Fitting a nanobody to a GCN5-like N-acetyltransferase

The site on this GCN5-like N-acetyltransferase from Halobacteriales mixes nonpolar side chains with charged ones and with backbone groups that need hydrogen bonds. A binder has to cover the oily surface without stripping water from polar groups and leaving them unpaired. All structures and outcomes here are computed, and none is measured.

Target sequence: MIREAREGESEAVMRVLEGALLESDPDAVRGAIDRGDVLVAREAGHVRGALVLDGNRVAAVAVARRHRAKGLGSALIERAGERGVLIADFRPAVRPFYESLGFEIECEETRSDGTERRYRGRLGGQDS

Starting nanobody (VHH): EVQLVESGGGLVQPGGSLRLSCAASGSSISDGIMAWYRQAPGKGRELVAGISQTDKPVYADSVKGRFTISRDNAKNTLYLQMNSLRPEDTAVYYCAFTPEVLSPDSDPDYWGQGTLVTVSS

This is the structural model for those sequences.
Amino acid sequence: MIREAREGESEAVMRVLEGALLESDPDAVRGAIDRGDVLVAREAGHVRGALVLDGNRVAAVAVARRHRAKGLGSALIERAGERGVLIADFRPAVRPFYESLGFEIECEETRSDGTERRYRGRLGGQDS
Amino acid sequence: EVQLVESGGGLVQPGGSLRLSCAASGSSISDGIMAWYRQAPGKGRELVAGISQTDKPVYADSVKGRFTISRDNAKNTLYLQMNSLRPEDTAVYYCAFTPEVLSPDSDPDYWGQGTLVTVSS
């Protein structure tokens, strides 16, 4: 079940984010929940995944380790995309995931020594 | 517990073809993102081709039209058909598996040991 996070779910959201090694500010997460910028994936009464928006940008998406490979990450992104245009800045490892969901690559950034690449992808807008 | 084993690399002349295989164990490859990366001498590791849980492929611009990624979920095996090979395709090719997206900053969870492809006269 994918829905906006509710007041009182901030600790569960933080736990999922921390389990994915994402640094998170608790006050920022609470503020995002209050703005409706956090989505949760729930199963059996537990938060199993979370997505945090910063405006139209996907700031974080994480799924609890034991519940990976169930498509929760894609479900979170798809639900967020129902709200409008999404932007994601991502590493190459997850490019197939974002492109399979319809993100179009707008640009690629590589350090001058070729050691780190990122893509900016956009989901939504007018199809031809 | 997840293991990825590549095979099929070797020496080939420009214009030739190779088919790489990656046998996976310990997890079903249908549950995540499978991809081929390569690393040429003195360069960073780069994505060559990837395939999502829905079998939608993506390719680096440098290989589009020449390489084809596919997988056989029954055999739990990923393939890369490489045609019209060029000297700049020379690299160690790695199989990689990402069972679920952890964040936009995620790297693959599992890697193979790599298989060398050399394209030269």

Residues are numbered sequentially along each chain, not by an antibody scheme. Each step makes one swap in the nanobody and is compared with the working design, the best up to that point.

1. Problem: Is binding gained or reduced with E100N, in the binder's CDR3 loop? Solution: Gained, by prediction, and the swap is carried forward. The starting nanobody cannot be placed reliably on the target, whereas the variant finds a pose in which N100 grazes target V94. A negative carboxylate has become a shorter, neutral amide, but so light a contact does not explain the gain.

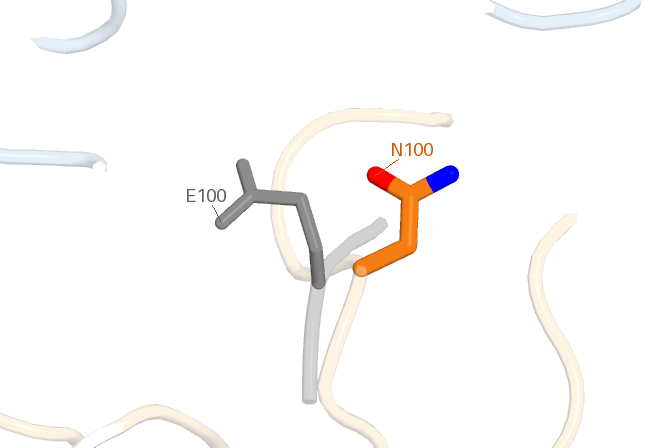
E100N, with the old binder laid onto the new pose, the old side chain gray and the new one orange; target residues, blue in close-ups, are too distant to be drawn here. Dashes in these pictures mark polar contacts in a single prediction; the discussion ignores those that don't recur across predictions.

2. Problem: What is the call on P104S, in CDR3: keep, cut, or indifferent? Solution: Cut; predicted binding worsens sharply. P104 rests against target F90, and its backbone hydrogen-bonds to that of target R91. With serine, no dependable pose emerges. Proline's ring supplies nonpolar surface and restricts the backbone, so the loop may lose both fit and shape.

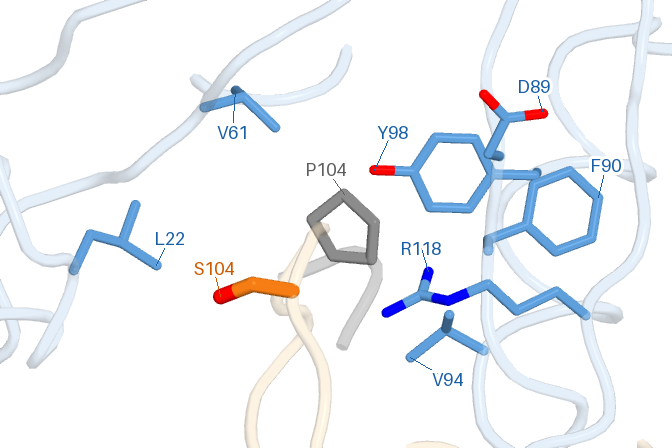
P104S laid onto the earlier design's pose, with target residues including F90, V94 and Y98.

3. Problem: Which tag fits the P104R variant: better, worse, or tie? Solution: Worse, by a large predicted margin. Proline's contact with target F90 and backbone bond to target R91 give way to an uncertain placement. Since long, charged arginine fares badly just as small serine does, the ring itself probably matters, and P104 stays.

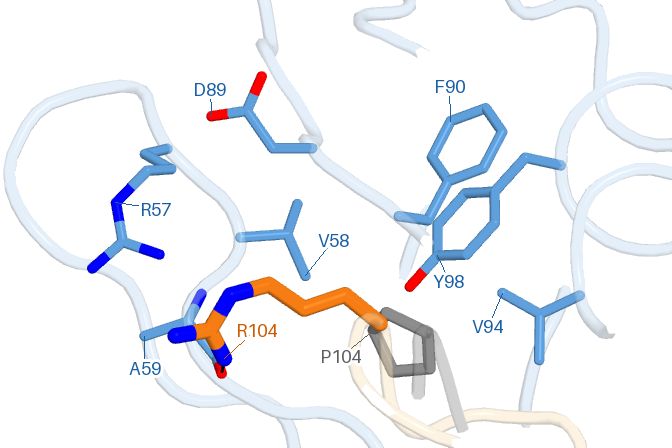
P104R, with target residues including V58, D89, F90 and Y98.

4. Problem: Is binding gained or reduced with S52Y, in CDR2? Solution: Greatly reduced, in the prediction. S52 lies against target P96, while the tyrosine variant has no convincing docked position. A space that suits serine may be too tight for an aromatic ring, and the working design retains S52.

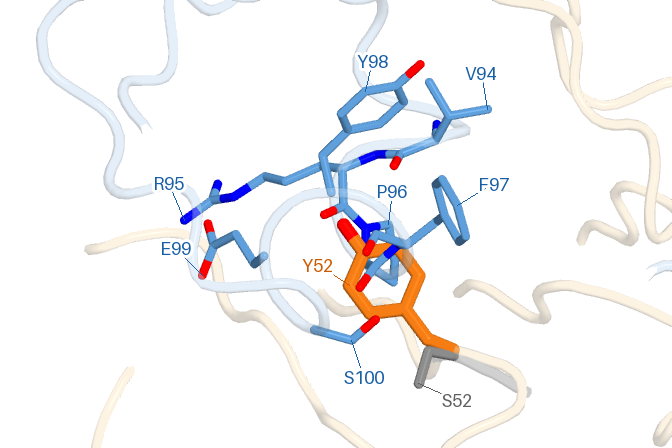
S52Y laid onto the earlier design's pose, beside target residues V94 through S100.

5. Problem: Keep, cut, or indifferent for K56Y, in CDR2? Solution: Keep; modelled binding improves, and Y56 joins the working design. Lysine contacts target S100, whereas tyrosine covers both S100 and its helical neighbour E99. The broad ring may fit this surface better than a flexible lysine, which forms no salt bridge with E99 despite their opposite charges.

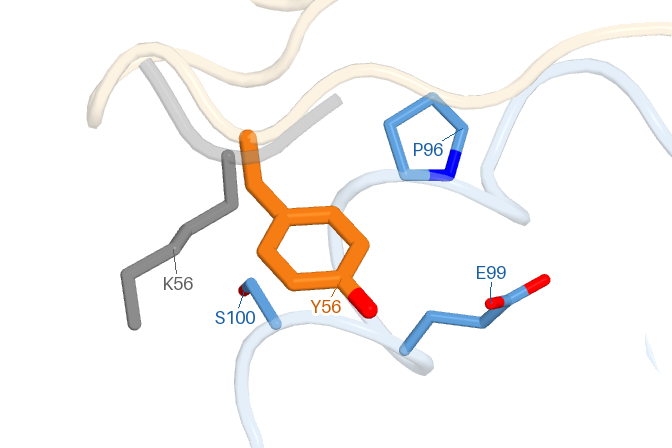
K56Y, with target P96, E99 and S100.

6. Problem: Is S106T, in CDR3, better, worse, or a tie? Solution: A predicted tie, so S106 stays. Serine skims target R91, A93 and V94. Threonine, with its extra methyl group, sits more firmly on V94, and binder N100 gains a hydrogen bond to target R68. These additions bring no evident net benefit.

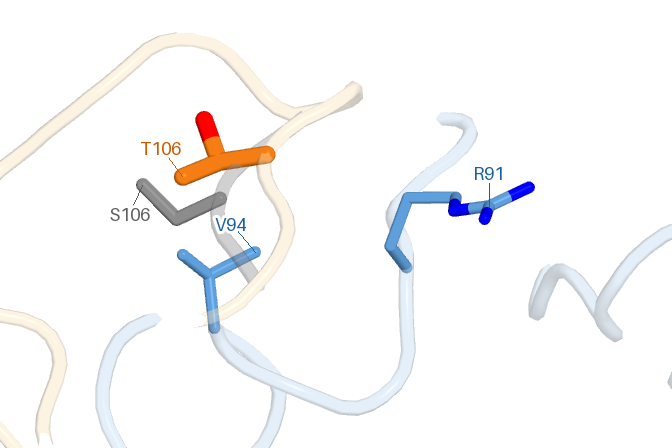
S106T, with target R91 and V94.

7. Problem: Is binding gained or reduced with S103T, in CDR3? Solution: Neither; it is predicted to be about unchanged, and S103 remains. Serine's glancing contacts with target L22, V61, V94 and Y98 become one closer contact with L22. Either small hydroxyl side chain appears acceptable among these largely nonpolar neighbours.

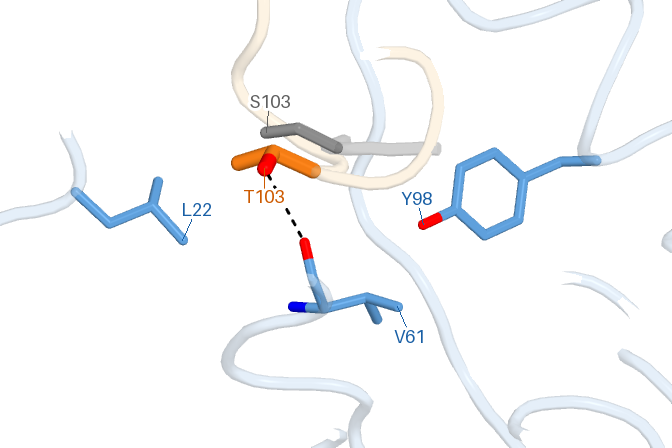
S103T, with target L22, V61 and Y98.

8. Problem: What is the call on V58L, in CDR2: keep, cut, or indifferent? Solution: Cut; computed binding is far worse. Binder V58 fits against target R95, P96 and E99, and leucine loses E99. Elsewhere, binder L47 leaves target P92, binder D107 gains contact with target R91, and binder K64 moves away from the like charge of target R95. These scattered changes suggest that the longer side chain shifts the whole nanobody, at a cost that outweighs any relief of repulsion.

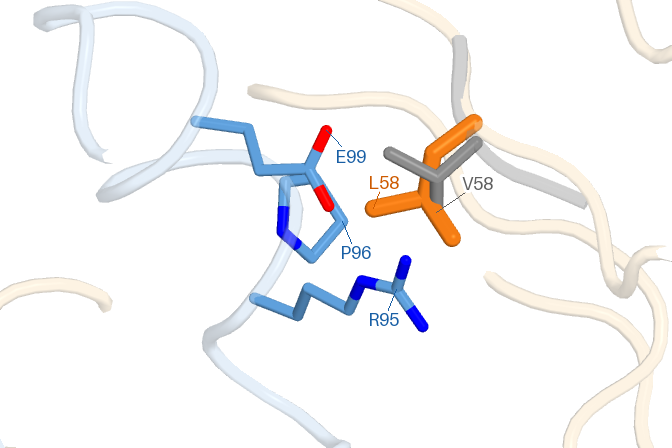
V58L, with target R95, P96 and E99.

9. Problem: Which tag fits L102M, in CDR3: better, worse, or tie? Solution: Tie, as modelled, so leucine stays in the working design. Both residues nestle among target V61, A62, V63, G73 and F97, and both make a backbone hydrogen bond to target Y98. This mostly nonpolar pocket seems to accept branched and unbranched side chains of similar size equally.

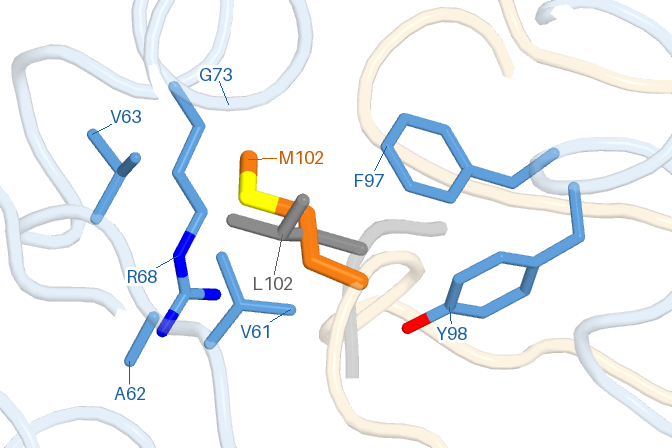
L102M, with target residues including V61, V63, G73 and F97.

10. Problem: Is binding gained or reduced with L102Y? Solution: Gained, by prediction, and Y102 is carried forward. Tyrosine preserves the contacts with target V61, V63, G73 and F97 and the backbone bond to Y98. It gives up target A62, but reaches target R68 and hydrogen-bonds to its backbone. A ring with a polar tip plausibly suits a nonpolar pocket edged by backbone, though this comparison does not establish that the new bond causes the gain.

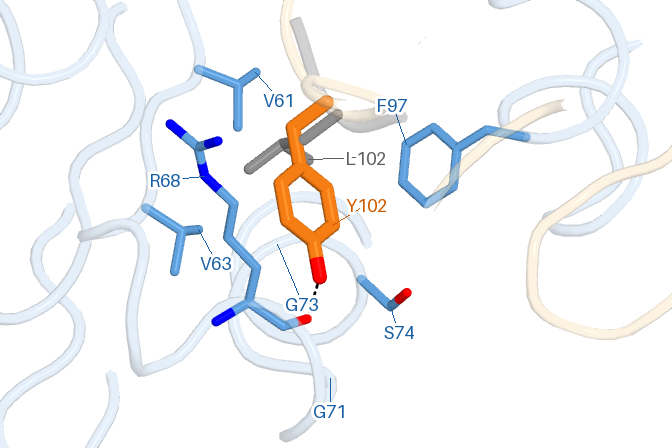
L102Y, with target residues including V61, V63, R68 and F97.

11. Problem: Keep, cut, or indifferent for N100L, in CDR3? Solution: Cut; predicted binding worsens. N100 only brushes target A20, R68 and V94, while leucine presses against R68. Binder S103 gains contact with target L22 and a backbone bond with target V61, and binder P104 meets target V58, but binder T98 loses target A93. The contacts do not readily explain the decline, and they show that a busier interface need not be a better one.

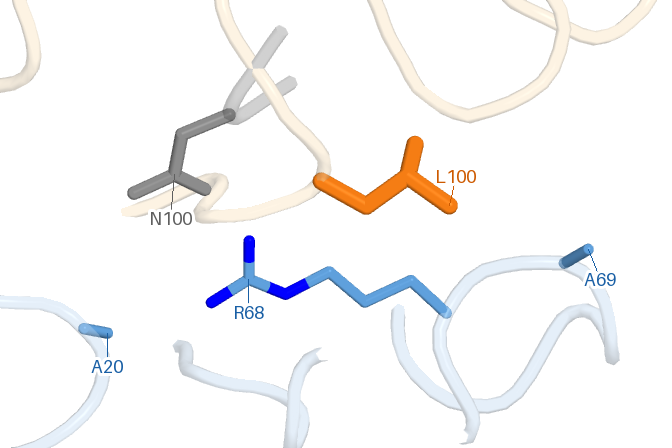
N100L, with target A20, R68 and A69.

12. Problem: Is V58W, in CDR2, better, worse, or a tie? Solution: Worse, in the prediction, so valine stays. Tryptophan holds on to target R95 and P96 but loses E99, as leucine does. Binder Y56 gains contact with target P96, while the backbone of binder Y59 loses its hydrogen bond to target R95. Compact valine probably seats better on this helix, although bulk alone cannot explain why leucine suffers the larger drop.

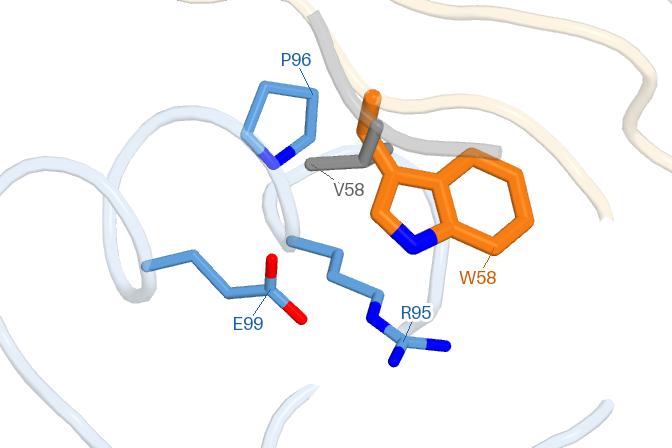
V58W, with target R95, P96 and E99.

13. Problem: Is binding gained or reduced with V101F, in CDR3? Solution: Neither; computed binding is much the same, and V101 is retained. Both side chains lean on target F97. Binder I33 gains contact with F97 and binder P104 with target V61, while binder T98 loses target A93. Valine seems to provide enough nonpolar cover, with no clear advantage in pairing two aromatic rings.

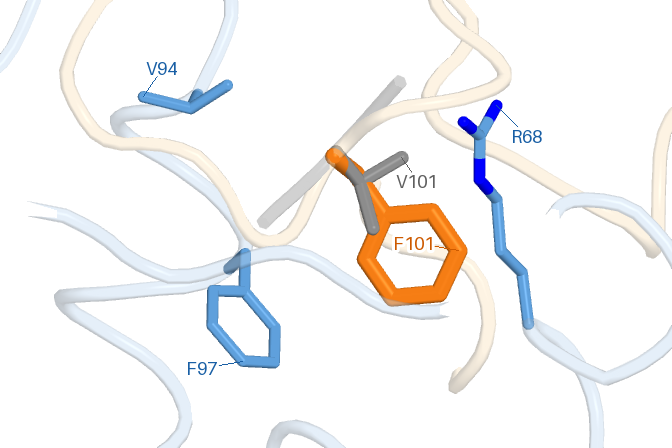
V101F, with target R68, V94 and F97.

14. Problem: What is the call on D107E, in CDR3: keep, cut, or indifferent? Solution: Indifferent; predicted binding is flat, so D107 stays. Both acids form a salt bridge with target R91, and the longer glutamate also lies against that arginine. The charge pairing probably matters more than the extra reach.

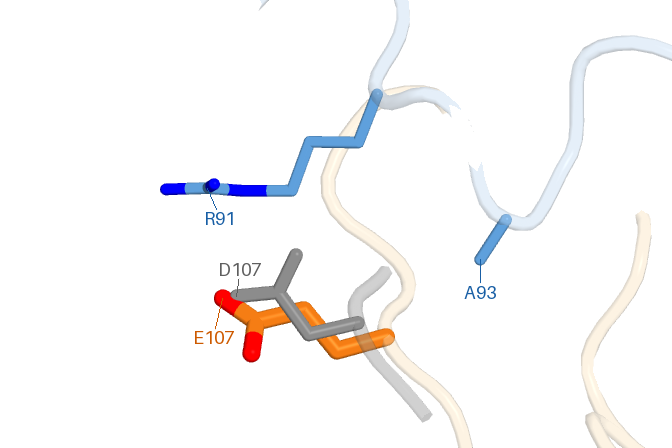
D107E, with target R91 and A93.

15. Problem: Which tag fits P104S now that the binder carries Y56 and Y102: better, worse, or tie? Solution: Worse, again by a large predicted margin, and proline stays. This time serine has a pose, keeping the contact with target F90 and the backbone bond to target R91 but losing proline's contact with target Y98. That bond is evidently not enough, which points to the ring's fit, its stiffness, or both.

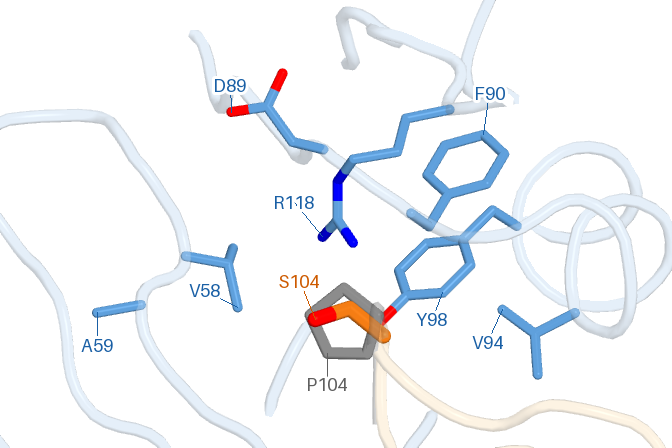
P104S, with target residues including F90, V94 and Y98.

16. Problem: Is binding gained or reduced with Y102V, in CDR3? Solution: Neither; modelled binding is about level, and Y102 remains. Valine keeps target V61, V63, G73 and F97 and the backbone bond to Y98. The contact and hydrogen bond with target R68 disappear, and binder T98 loses target A93. The R68 bond therefore looks dispensable, and the contacts leave unclear why valine matches tyrosine when leucine falls short.

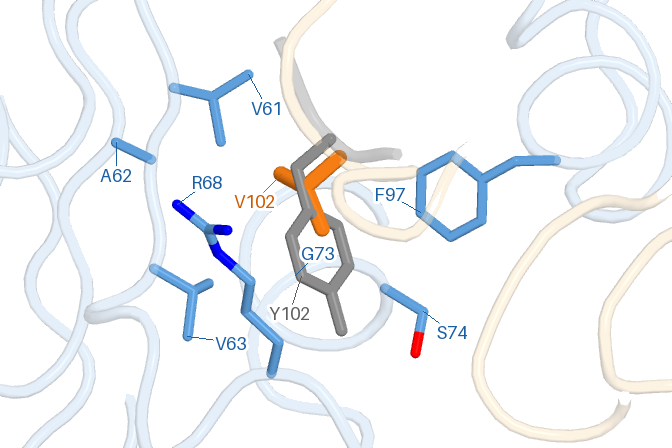
Y102V, with target residues including V61, V63, R68 and F97.

17. Problem: Keep, cut, or indifferent for D105Y, in CDR3? Solution: Cut; binding is expected to worsen. D105 forms a salt bridge with target R118, whereas tyrosine makes only faint contact with target R57, A59, D89 and R91. The likely cost is the loss of a charge pair that a loosely seated, neutral ring cannot replace.

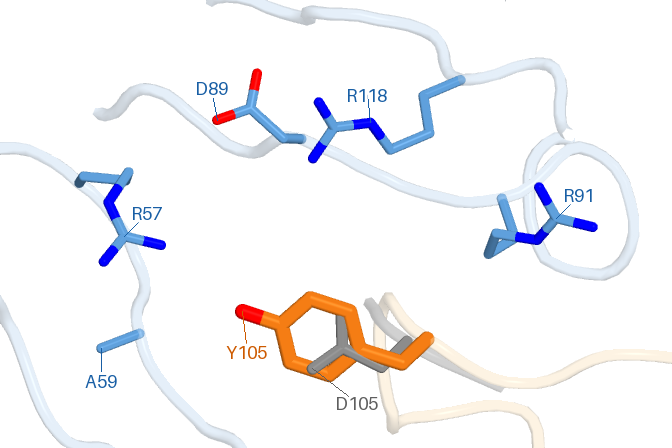
D105Y, with target R57, A59, D89, R91 and R118.

The best design overall carries K56Y, E100N and L102Y. It is predicted to bind far better than the start, with moderate confidence in the modelled interface.

Final sequence: EVQLVESGGGLVQPGGSLRLSCAASGSSISDGIMAWYRQAPGKGRELVAGISQTDYPVYADSVKGRFTISRDNAKNTLYLQMNSLRPEDTAVYYCAFTPNVYSPDSDPDYWGQGTLVTVSS

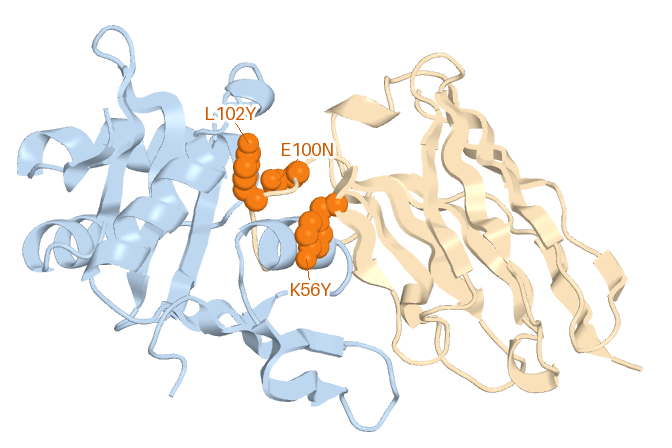
The whole final complex, with the target pale blue, the binder pale orange and the side chains that differ from the start as orange spheres.

The predictions favor a CDR3 that combines nonpolar fit with acidic side chains. Proline is strongly preferred at binder position 104, against target F90 and Y98. Position 102 fills the pocket of target V61, V63, G73 and F97, best with tyrosine or valine among those tried, and valine or phenylalanine at 101 also covers F97. Binder D105 pairs with target R118, and either acid at 107 pairs with target R91. Asparagine is favored at 100 despite its light contacts, while 103 and 106 accept serine or threonine.

Along the target helix from R95 to S100, the predictions favor small S52, compact V58 and aromatic Y56 in the binder's CDR2, alongside a backbone bond from Y59. Binder I33, L47, T98 and P108 add contacts across target P92 to P96, though no swap tests them. The changes to avoid are extra bulk at binder positions 52 and 58, loss of the proline at 104, glutamate or leucine at 100, and trading the salt bridge at 105 for a loosely held ring.